# Refining a minibinder against a nicotinamidase-related amidase

Target, a nicotinamidase-related amidase from the Terrabacteria group: MNIALLIIDVQEAFIGQRRGEQGYSNTFEYINETAALFRKAHKPVIIVRDIEGGDDENFQNVKELNVEDSDIEVLKEFSNSFWRTNLEEILKERNVDFVVLCGNAAEHCVLATYNGADERGYGVAMLQNGIFALHPNGLLDIFNNRSVISYQVISYMLNNL

Starting binder, 63 residues: MRQVELEIKFGDENYLLSFPADEDVLEAIEDIIDDNGDDDEEELIADLIALFLRVQRERRRRR

Modelled complex:
């Protein structure tokens, strides 16, 4: 099994204002610890940034995201990270067949990318506790309707498959 | 098709899978639980994750 992690749109302009919110640091703990598991297993970590609004300092990843030189950057201008980007080429080159999604936001770019992966034939699941929602019920919607897996399930997959 | 939530606590670890499943998959989950019982949480976890991954692969074939 060739698994990749997609970290979607965790950028200053989109979520930097939320630093004071309860759960902000915990969500990045899950994102960063999961990315560390992928790097340790030599599996791709792909960091997606939305640059439709620009690519200045405000559109950079927040400081709370741990980024490493081995990570791959994908730039997008639409909600779906596959649409008009090199994401699918990157995944095909590495024979990826399953993607784990995290980041921002459950109702928008994460969902759009989830559907994009599904329609292209990838196995896909969202990282429990690694997703920011825009609205109070946004996380409930993904948990009740989409594939969601915990850090421990991902650790098992990386260590045994 | 319905959403299934599987949560297994093993030591300090919490293995959670939540995903849409059809009737055949729901029956397979019940069989795995019946076969492994309370005595072998490691095998239970392994079998449920393997089923989840098989569901993902089979969904790809249907496309």
């Amino acid at each position: 099994m060739n698994i990749a992690l997609l970290i979607i749109d965790v950028q200053e302009a989109f979520i930097g204002q939320r630093r004071g919110e309860q759960g902000y640091s915990n969500t990045f703990e899950y994102i960063n610890e999961t990315a560390a598991l992928f790097r340790k297993a030599h599996k791709p970590v792909i960091i997606v940034r939305d640059i439709e609004g620009g690519d200045d300092e405000n559109f950079q990843n927040v400081k709370e995201l741990n980024v490493e030189d081995s990570d791959i950057e994908v730039l997008k201008e639409f909600s779906n990270s596959f649409w008009r980007t090199n994401l699918e080429e990157i995944l095909k080159e590495r024979n990826v067949d399953f993607v784990v999604l995290c980041g921002n936001a459950a109702e928008h770019c994460v969902l759009a990318t989830y559907n994009g992966a599904d329609e292209r034939g990838y196995g896909v699941a969202m990282l429990q506790n690694g997703i920011f929602a825009l609205h109070p019920n946004g996380l409930l919607d993904i948990f009740n309707n989409r594939s969601v897996i915990s850090y421990q399930v991902i650790s098992y997959m990386l260590n045994n498959l | 098709m319905r959403q299934v939530e599987l949560e297994i606590k093993f030591g300090d670890e919490n293995y959670l899978l939540s995903f849409p499943a059809d009737e055949d998959v729901l029956e397979a989950i019940e069989d795995i639980i019946d076969d492994n019982g309370d005595d072998d949480e490691e095998e239970l976890i392994a079998d449920l994750i393997a089923l989840f991954l098989r569901v993902q692969r089979e969904r790809r074939r249907r496309r």

The binder's second strand pairs with the target backbone at Val148 and Ser150, and its first strand reaches Phe143 through Arg146. Its second helix crosses a hydrophobic patch (Phe98, Ile149, Val153, Tyr156) and ends near Asp118. All structures and binding effects here are computational predictions, with no experimental measurement behind them.

Each mutant is built on the working design, the best so far, and compared with it. Residues numbered up to 63 are the binder's; higher numbers, and Met1, are the target's.

## 1. Q3M, E13L, F19H, P20T

Predicted binding is sharply reduced, and no reliable binding mode emerges. In the working design, first-strand Gln3 hydrogen-bonds to the backbone of Phe143 and Arg146. On the second strand, Glu13 bonds to Gln152, Phe19 rests on Ser147, and Pro20 only grazes the target. Methionine and leucine cannot replace those side-chain hydrogen bonds, which may contribute.

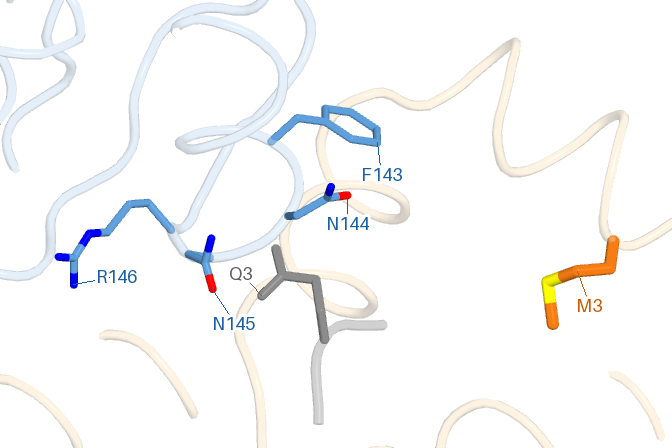
Q3M laid onto the earlier design's pose near Phe143 through Arg146, with the old side chain gray, the new one orange and target residues blue. Only one of the repeated predictions is pictured each time, with dashes for its possible hydrogen bonds; the text follows the consensus of the predictions, so the two can differ.

## 2. L17K, R60Q

This pair is far inferior by the score, and its placement is uncertain. Lysine puts a charge where Leu17 meets Ile149 and Val153, probably a costly burial. Glutamine shortens the helix residue that lay against Gly121 and Tyr122 and bonded to the Gly121 backbone.

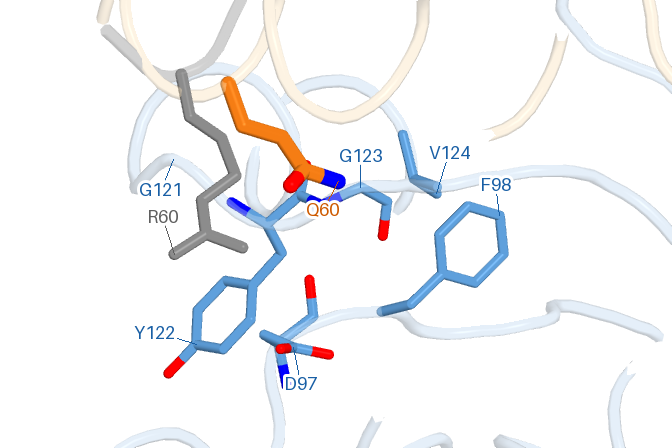
R60Q laid onto the earlier design's pose, near Gly121 and Tyr122.

## 3. L16S, A46I, L53Y, R60H

Predicted binding is reduced. Ser16 keeps the backbone bonds to Ser150 but loses leucine's packing on Gln128. In the helix, Ile46 still touches Tyr156, Tyr53 adds a bond to Asp97, and His60 trades Tyr122 for bonds to Asp118. Gln56 loses Gly123 and Val124, and Arg63 loses a backbone bond. The new polar contacts apparently fail to cover these losses.

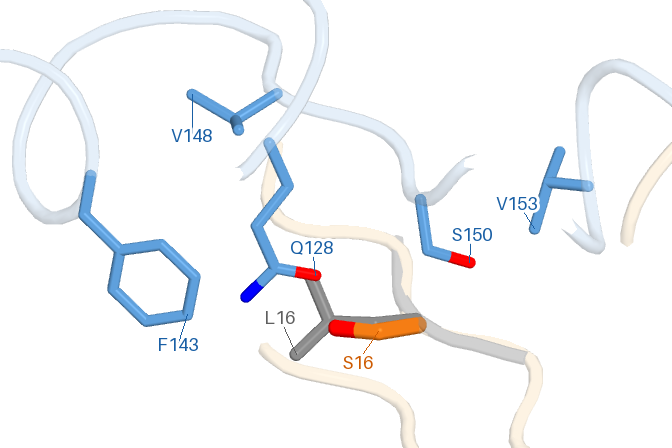
L16S with Gln128, Val148 and Ser150.

## 4. E13D, L16F

Predicted binding improves, and this becomes the working design. Phe16 keeps Gln128 and the Ser150 bonds while also reaching Val148. The shorter Asp13 still touches Gln152 but no longer hydrogen-bonds to it. Gln3 and Pro20 gain contacts with Asn145, while Ser18 loses its bond to Phe143. The ring's wider coverage is a plausible cause, though neither mutation is tested alone.

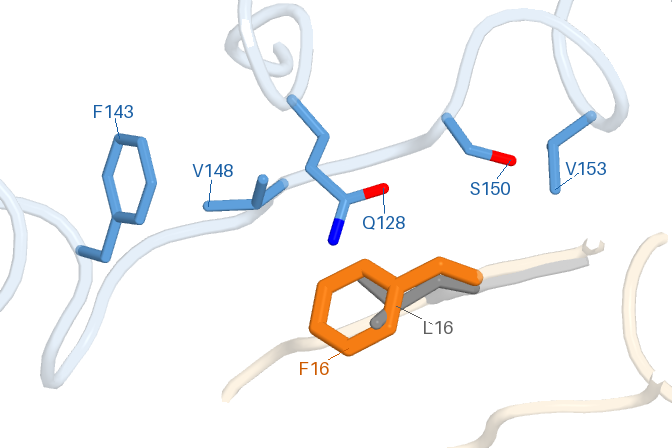
L16F with Gln128, Val148 and Ser150.

## 5. Y15R, S18I, A46I, R63I

Predicted binding falls steeply, leaving no trustworthy model of the complex. Arginine replaces the Tyr15 ring that lay on Gln152 and Val153, and Ile63 cannot form the terminal salt bridge to Asp118. Both are plausible costs. Isoleucine also adds bulk at Ser18, which paired with Val148, and at Ala46, which faced Tyr156.

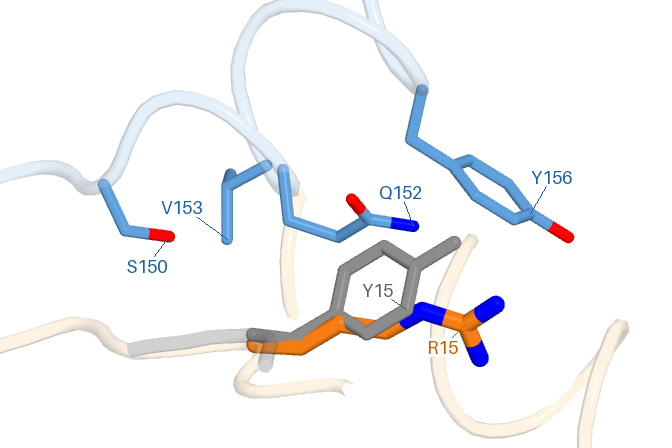
Y15R with Gln152, Val153 and Tyr156.

## 6. S18G, A50H

Predicted binding is essentially unchanged, so the working design stays. Gly18 preserves the pairing with Val148, which uses only backbone atoms. In the helix, His50 reaches Leu161, where alanine had no lasting contact. Either both mutations matter little or their effects cancel.

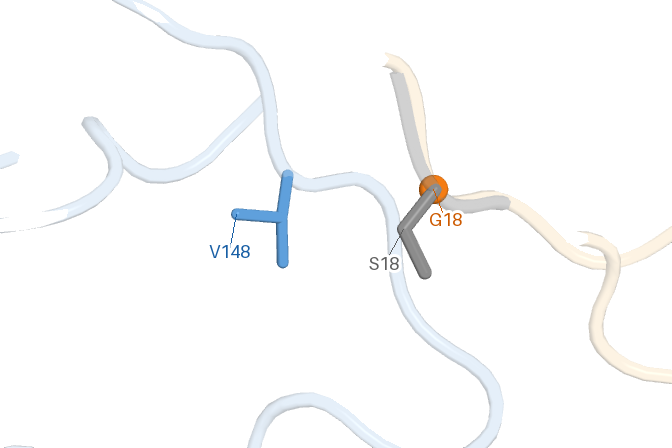
S18G beside Val148.

## 7. F16G, P20Y, Q56Y, R63K

The mutant is much inferior by the score and cannot be placed with confidence. Glycine removes the ring covering Gln128 and Val148. Tyrosines replace Pro20, beside Asn145 and Arg146, and Gln56, which bonded to Val124 and Ser147. Lys63 keeps the charge facing Asp118 but offers fewer hydrogen-bond donors. Lost packing and crowding could both contribute.

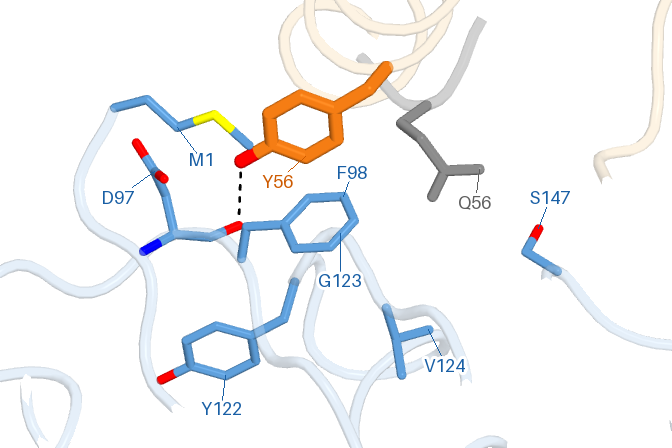
Q56Y with Phe98, Val124 and Ser147.

## 8. D13L, L53W

Predicted binding is reduced. Leu13 touches Gln152 as aspartate did. Trp53 keeps Met1 and Phe98 and adds Met157 and Leu161, but Gln56 and Arg60 lose their bonds to the backbone of Val124 and Gly121. The large ring may shift the helix, so that a local gain costs contacts farther along.

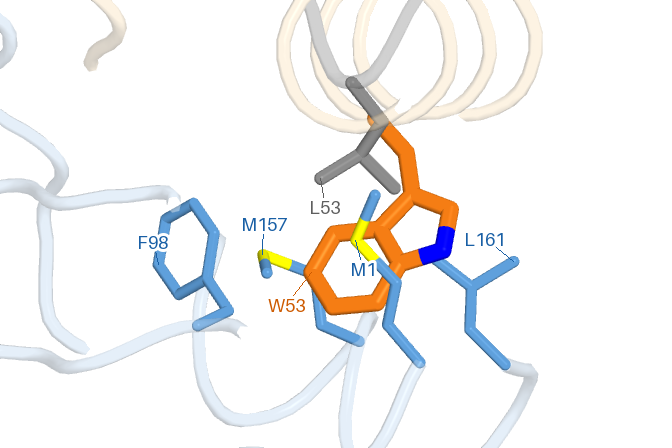
L53W among Met1, Phe98, Met157 and Leu161.

## 9. Q3R, N14R, A46V, R63K

A large drop in predicted binding follows. Arg3 still bonds to Phe143 and Arg146 but loses Asn144 and Asn145. Lys63 keeps the Asp118 salt bridge but releases Glu119, and Gln56 loses Val124. Arg14 and Val46 retain the contacts with Ser150 and Tyr156. These modest losses do not clearly explain so large a drop.

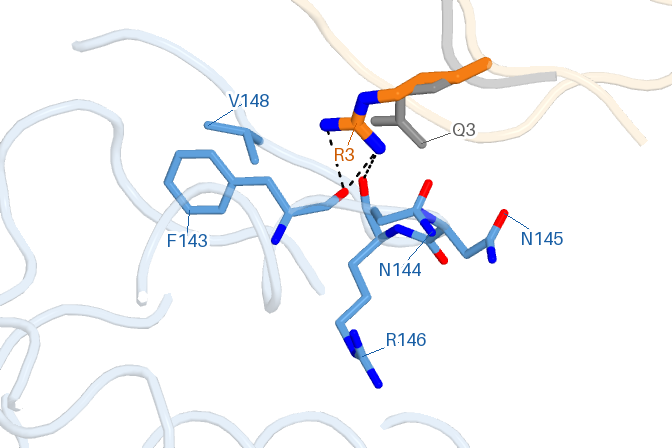
Q3R beside Phe143, Asn144, Asn145 and Arg146.

## 10. L17N, I49V

Predicted binding is greatly reduced. Both the strand's Leu17 and the helix's Ile49 packed against Val153, and neither replacement does. Asn17 bonds to the Val148 backbone instead. Val49 keeps only Tyr156, which now meets Ile45 rather than Ala46. Uncovering Val153 from both sides probably costs more than one hydrogen bond repays.

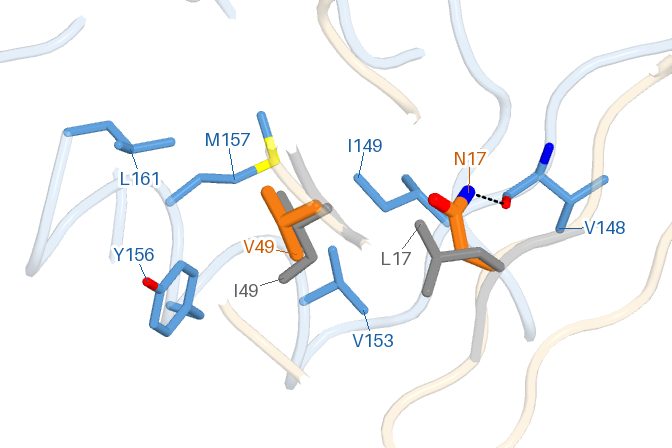
I49V and L17N around Val148, Val153 and Tyr156.

## 11. I8V, L17I, A50H, R61E

This mutant is superior by the score and becomes the working design. Ile17 contacts both Ile149 and Val153, where leucine in the previous working design reached only Val153. His50 meets Leu161, and Leu53 gains Met157. Positions 8 (first strand) and 61 (second helix) make no lasting target contact before or after.

The gain comes despite Gln56 losing two hydrogen bonds and Arg59 its salt bridge to Asp118. Since A50H brought no net benefit in mutant 6, Ile17 is an attractive explanation: β-branched side chains suit strands, and this one faces nonpolar neighbors. It is not tested alone, however.

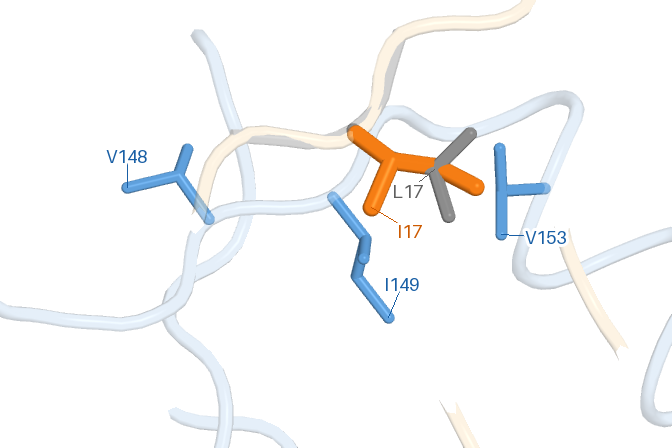
L17I with Val148, Ile149 and Val153.

## 12. N14D, Y15R, F16Y, A46E

Predicted binding is far weaker. Arg15 keeps Gln152 but loses Val153, while Asp14, Tyr16 and Glu46 preserve the old contacts. Leu53, Gln56 and Arg60 even gain some. Losing the ring at 15 and placing charges near the hydrophobic patch may outweigh those gains.

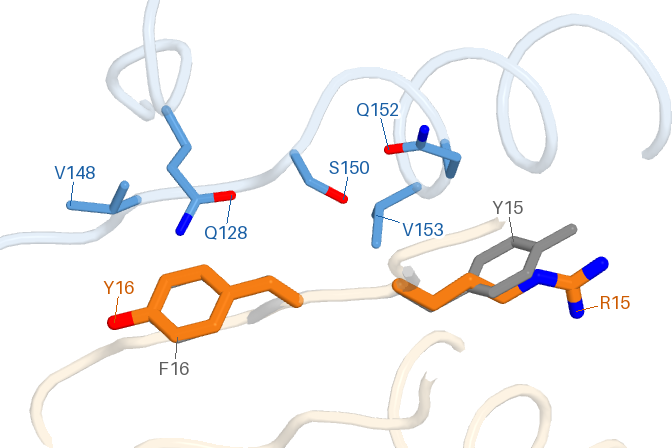
F16Y and Y15R with Gln128, Val148, Gln152 and Val153.

## 13. N14T, Y15F

Predicted binding holds about level, and the working design is retained. Thr14 makes the same backbone bond to Ser150, and Phe15 covers Gln152 and Val153 as tyrosine did. Together with the arginine mutants, this suggests that the ring at 15 matters more than its hydroxyl.

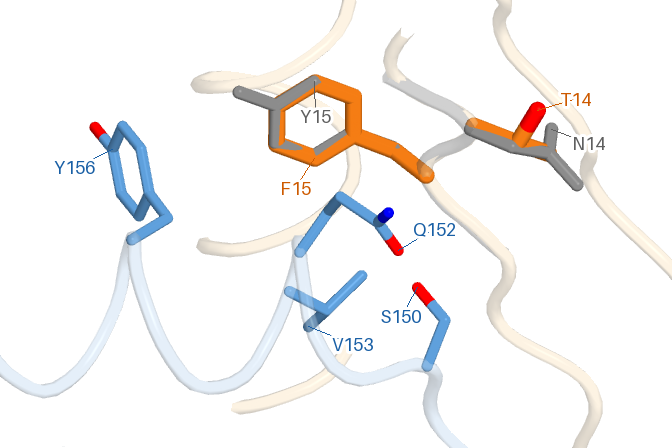
Y15F and N14T with Ser150, Gln152 and Val153.

## 14. Q3Y, F16L, F19Y, L53M

By the score, this mutant is greatly inferior. Tyr3 touches Asn144 but lacks glutamine's bonds to Asn145 and Arg146, and Met53 loses Phe98. Leu16 and Tyr19 keep their predecessors' partners, yet Ile17 loses Ile149, and Pro20 loses Asn145 and Arg146. The damage seems spread across the strands and helix.

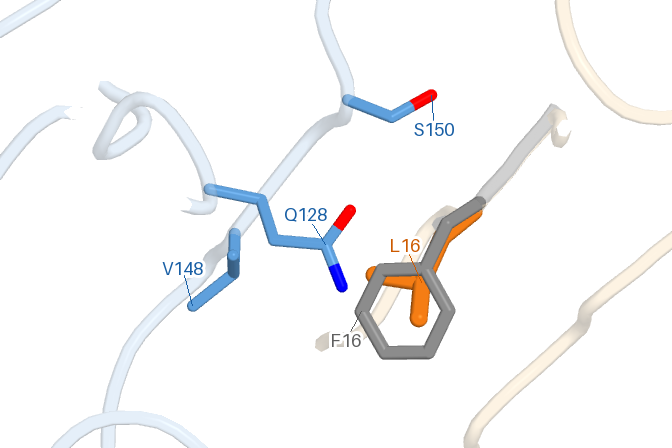
F16L with Gln128, Val148 and Ser150.

## 15. Q3R, F19M

Predicted binding declines. Arg3 shifts to Phe143, giving up Asn144 through Arg146, and Met19 only brushes the Ser147 that phenylalanine rested on. Gln56 regains two hydrogen bonds, while Leu53 loses Met157. Longer or more flexible side chains appear to fit this edge of the site less well.

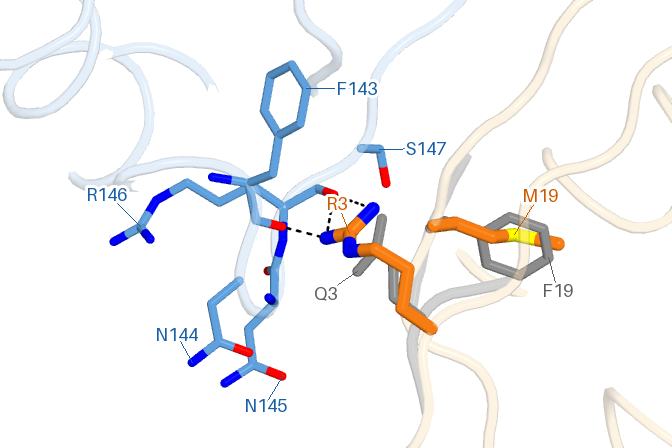
Q3R and F19M beside Phe143 through Ser147.

## 16. F16I, A46F, I49M, R60L

Predicted binding is much reduced. Ile16 keeps Gln128 but loses Val148. Phe46 and Leu60 retain the old partners, and Met49 adds Met157 as Leu53 loses it. Tyr15 and Ile45 newly touch Tyr156. The contacts explain little here, though crowding at 46 or the lost charge at 60 could play a part.

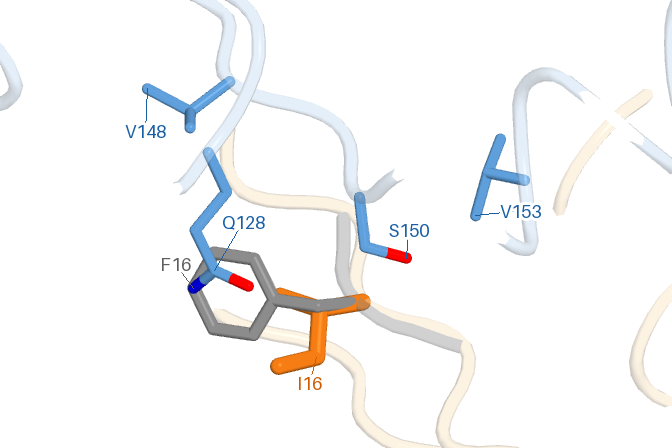
F16I with Gln128, Val148 and Ser150.

## The final design

Mutant 11 is the best overall, carrying I8V, E13D, L16F, L17I, A50H and R61E. Its predicted binding is better than the starting binder's, and its interface is modelled with confidence.

Final sequence: MRQVELEVKFGDDNYFISFPADEDVLEAIEDIIDDNGDDDEEELIADLIHLFLRVQRERRERR

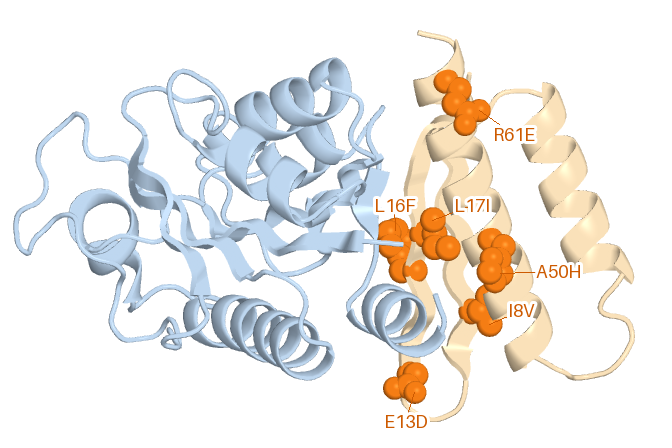
The final complex, with the target pale blue, the binder pale orange and side chains that differ from the start as orange spheres.

## What this target wants

Every mutant combines mutations, so these preferences are inferences. The predictions favor a strand that pairs with Val148 and Ser150 through binder positions 14, 16 and 18, with some side-chain freedom at 14 and 18. They favor an aromatic ring at 15 over Gln152 and Val153, phenylalanine at 16 over Gln128 and Val148, and isoleucine at 17 against Ile149 and Val153. Gln3, Phe19 and Pro20 suit the stretch from Asn144 to Ser147.

On the helix, they favor a small Ala46 and a branched Ile49 against Tyr156, with Phe52 and Leu53 covering Phe98. Arg60 lies along Gly121 and Tyr122, and Arg63 pairs with Asp118.

They disfavor polar or charged side chains at 17, arginine at 15, and larger residues at 46 or 53. Every mutant that replaces Gln3, Phe19, Arg60 or Arg63 also fares worse. Extra contacts or hydrogen bonds are a poor guide on their own, especially when they come at the expense of hydrophobic packing.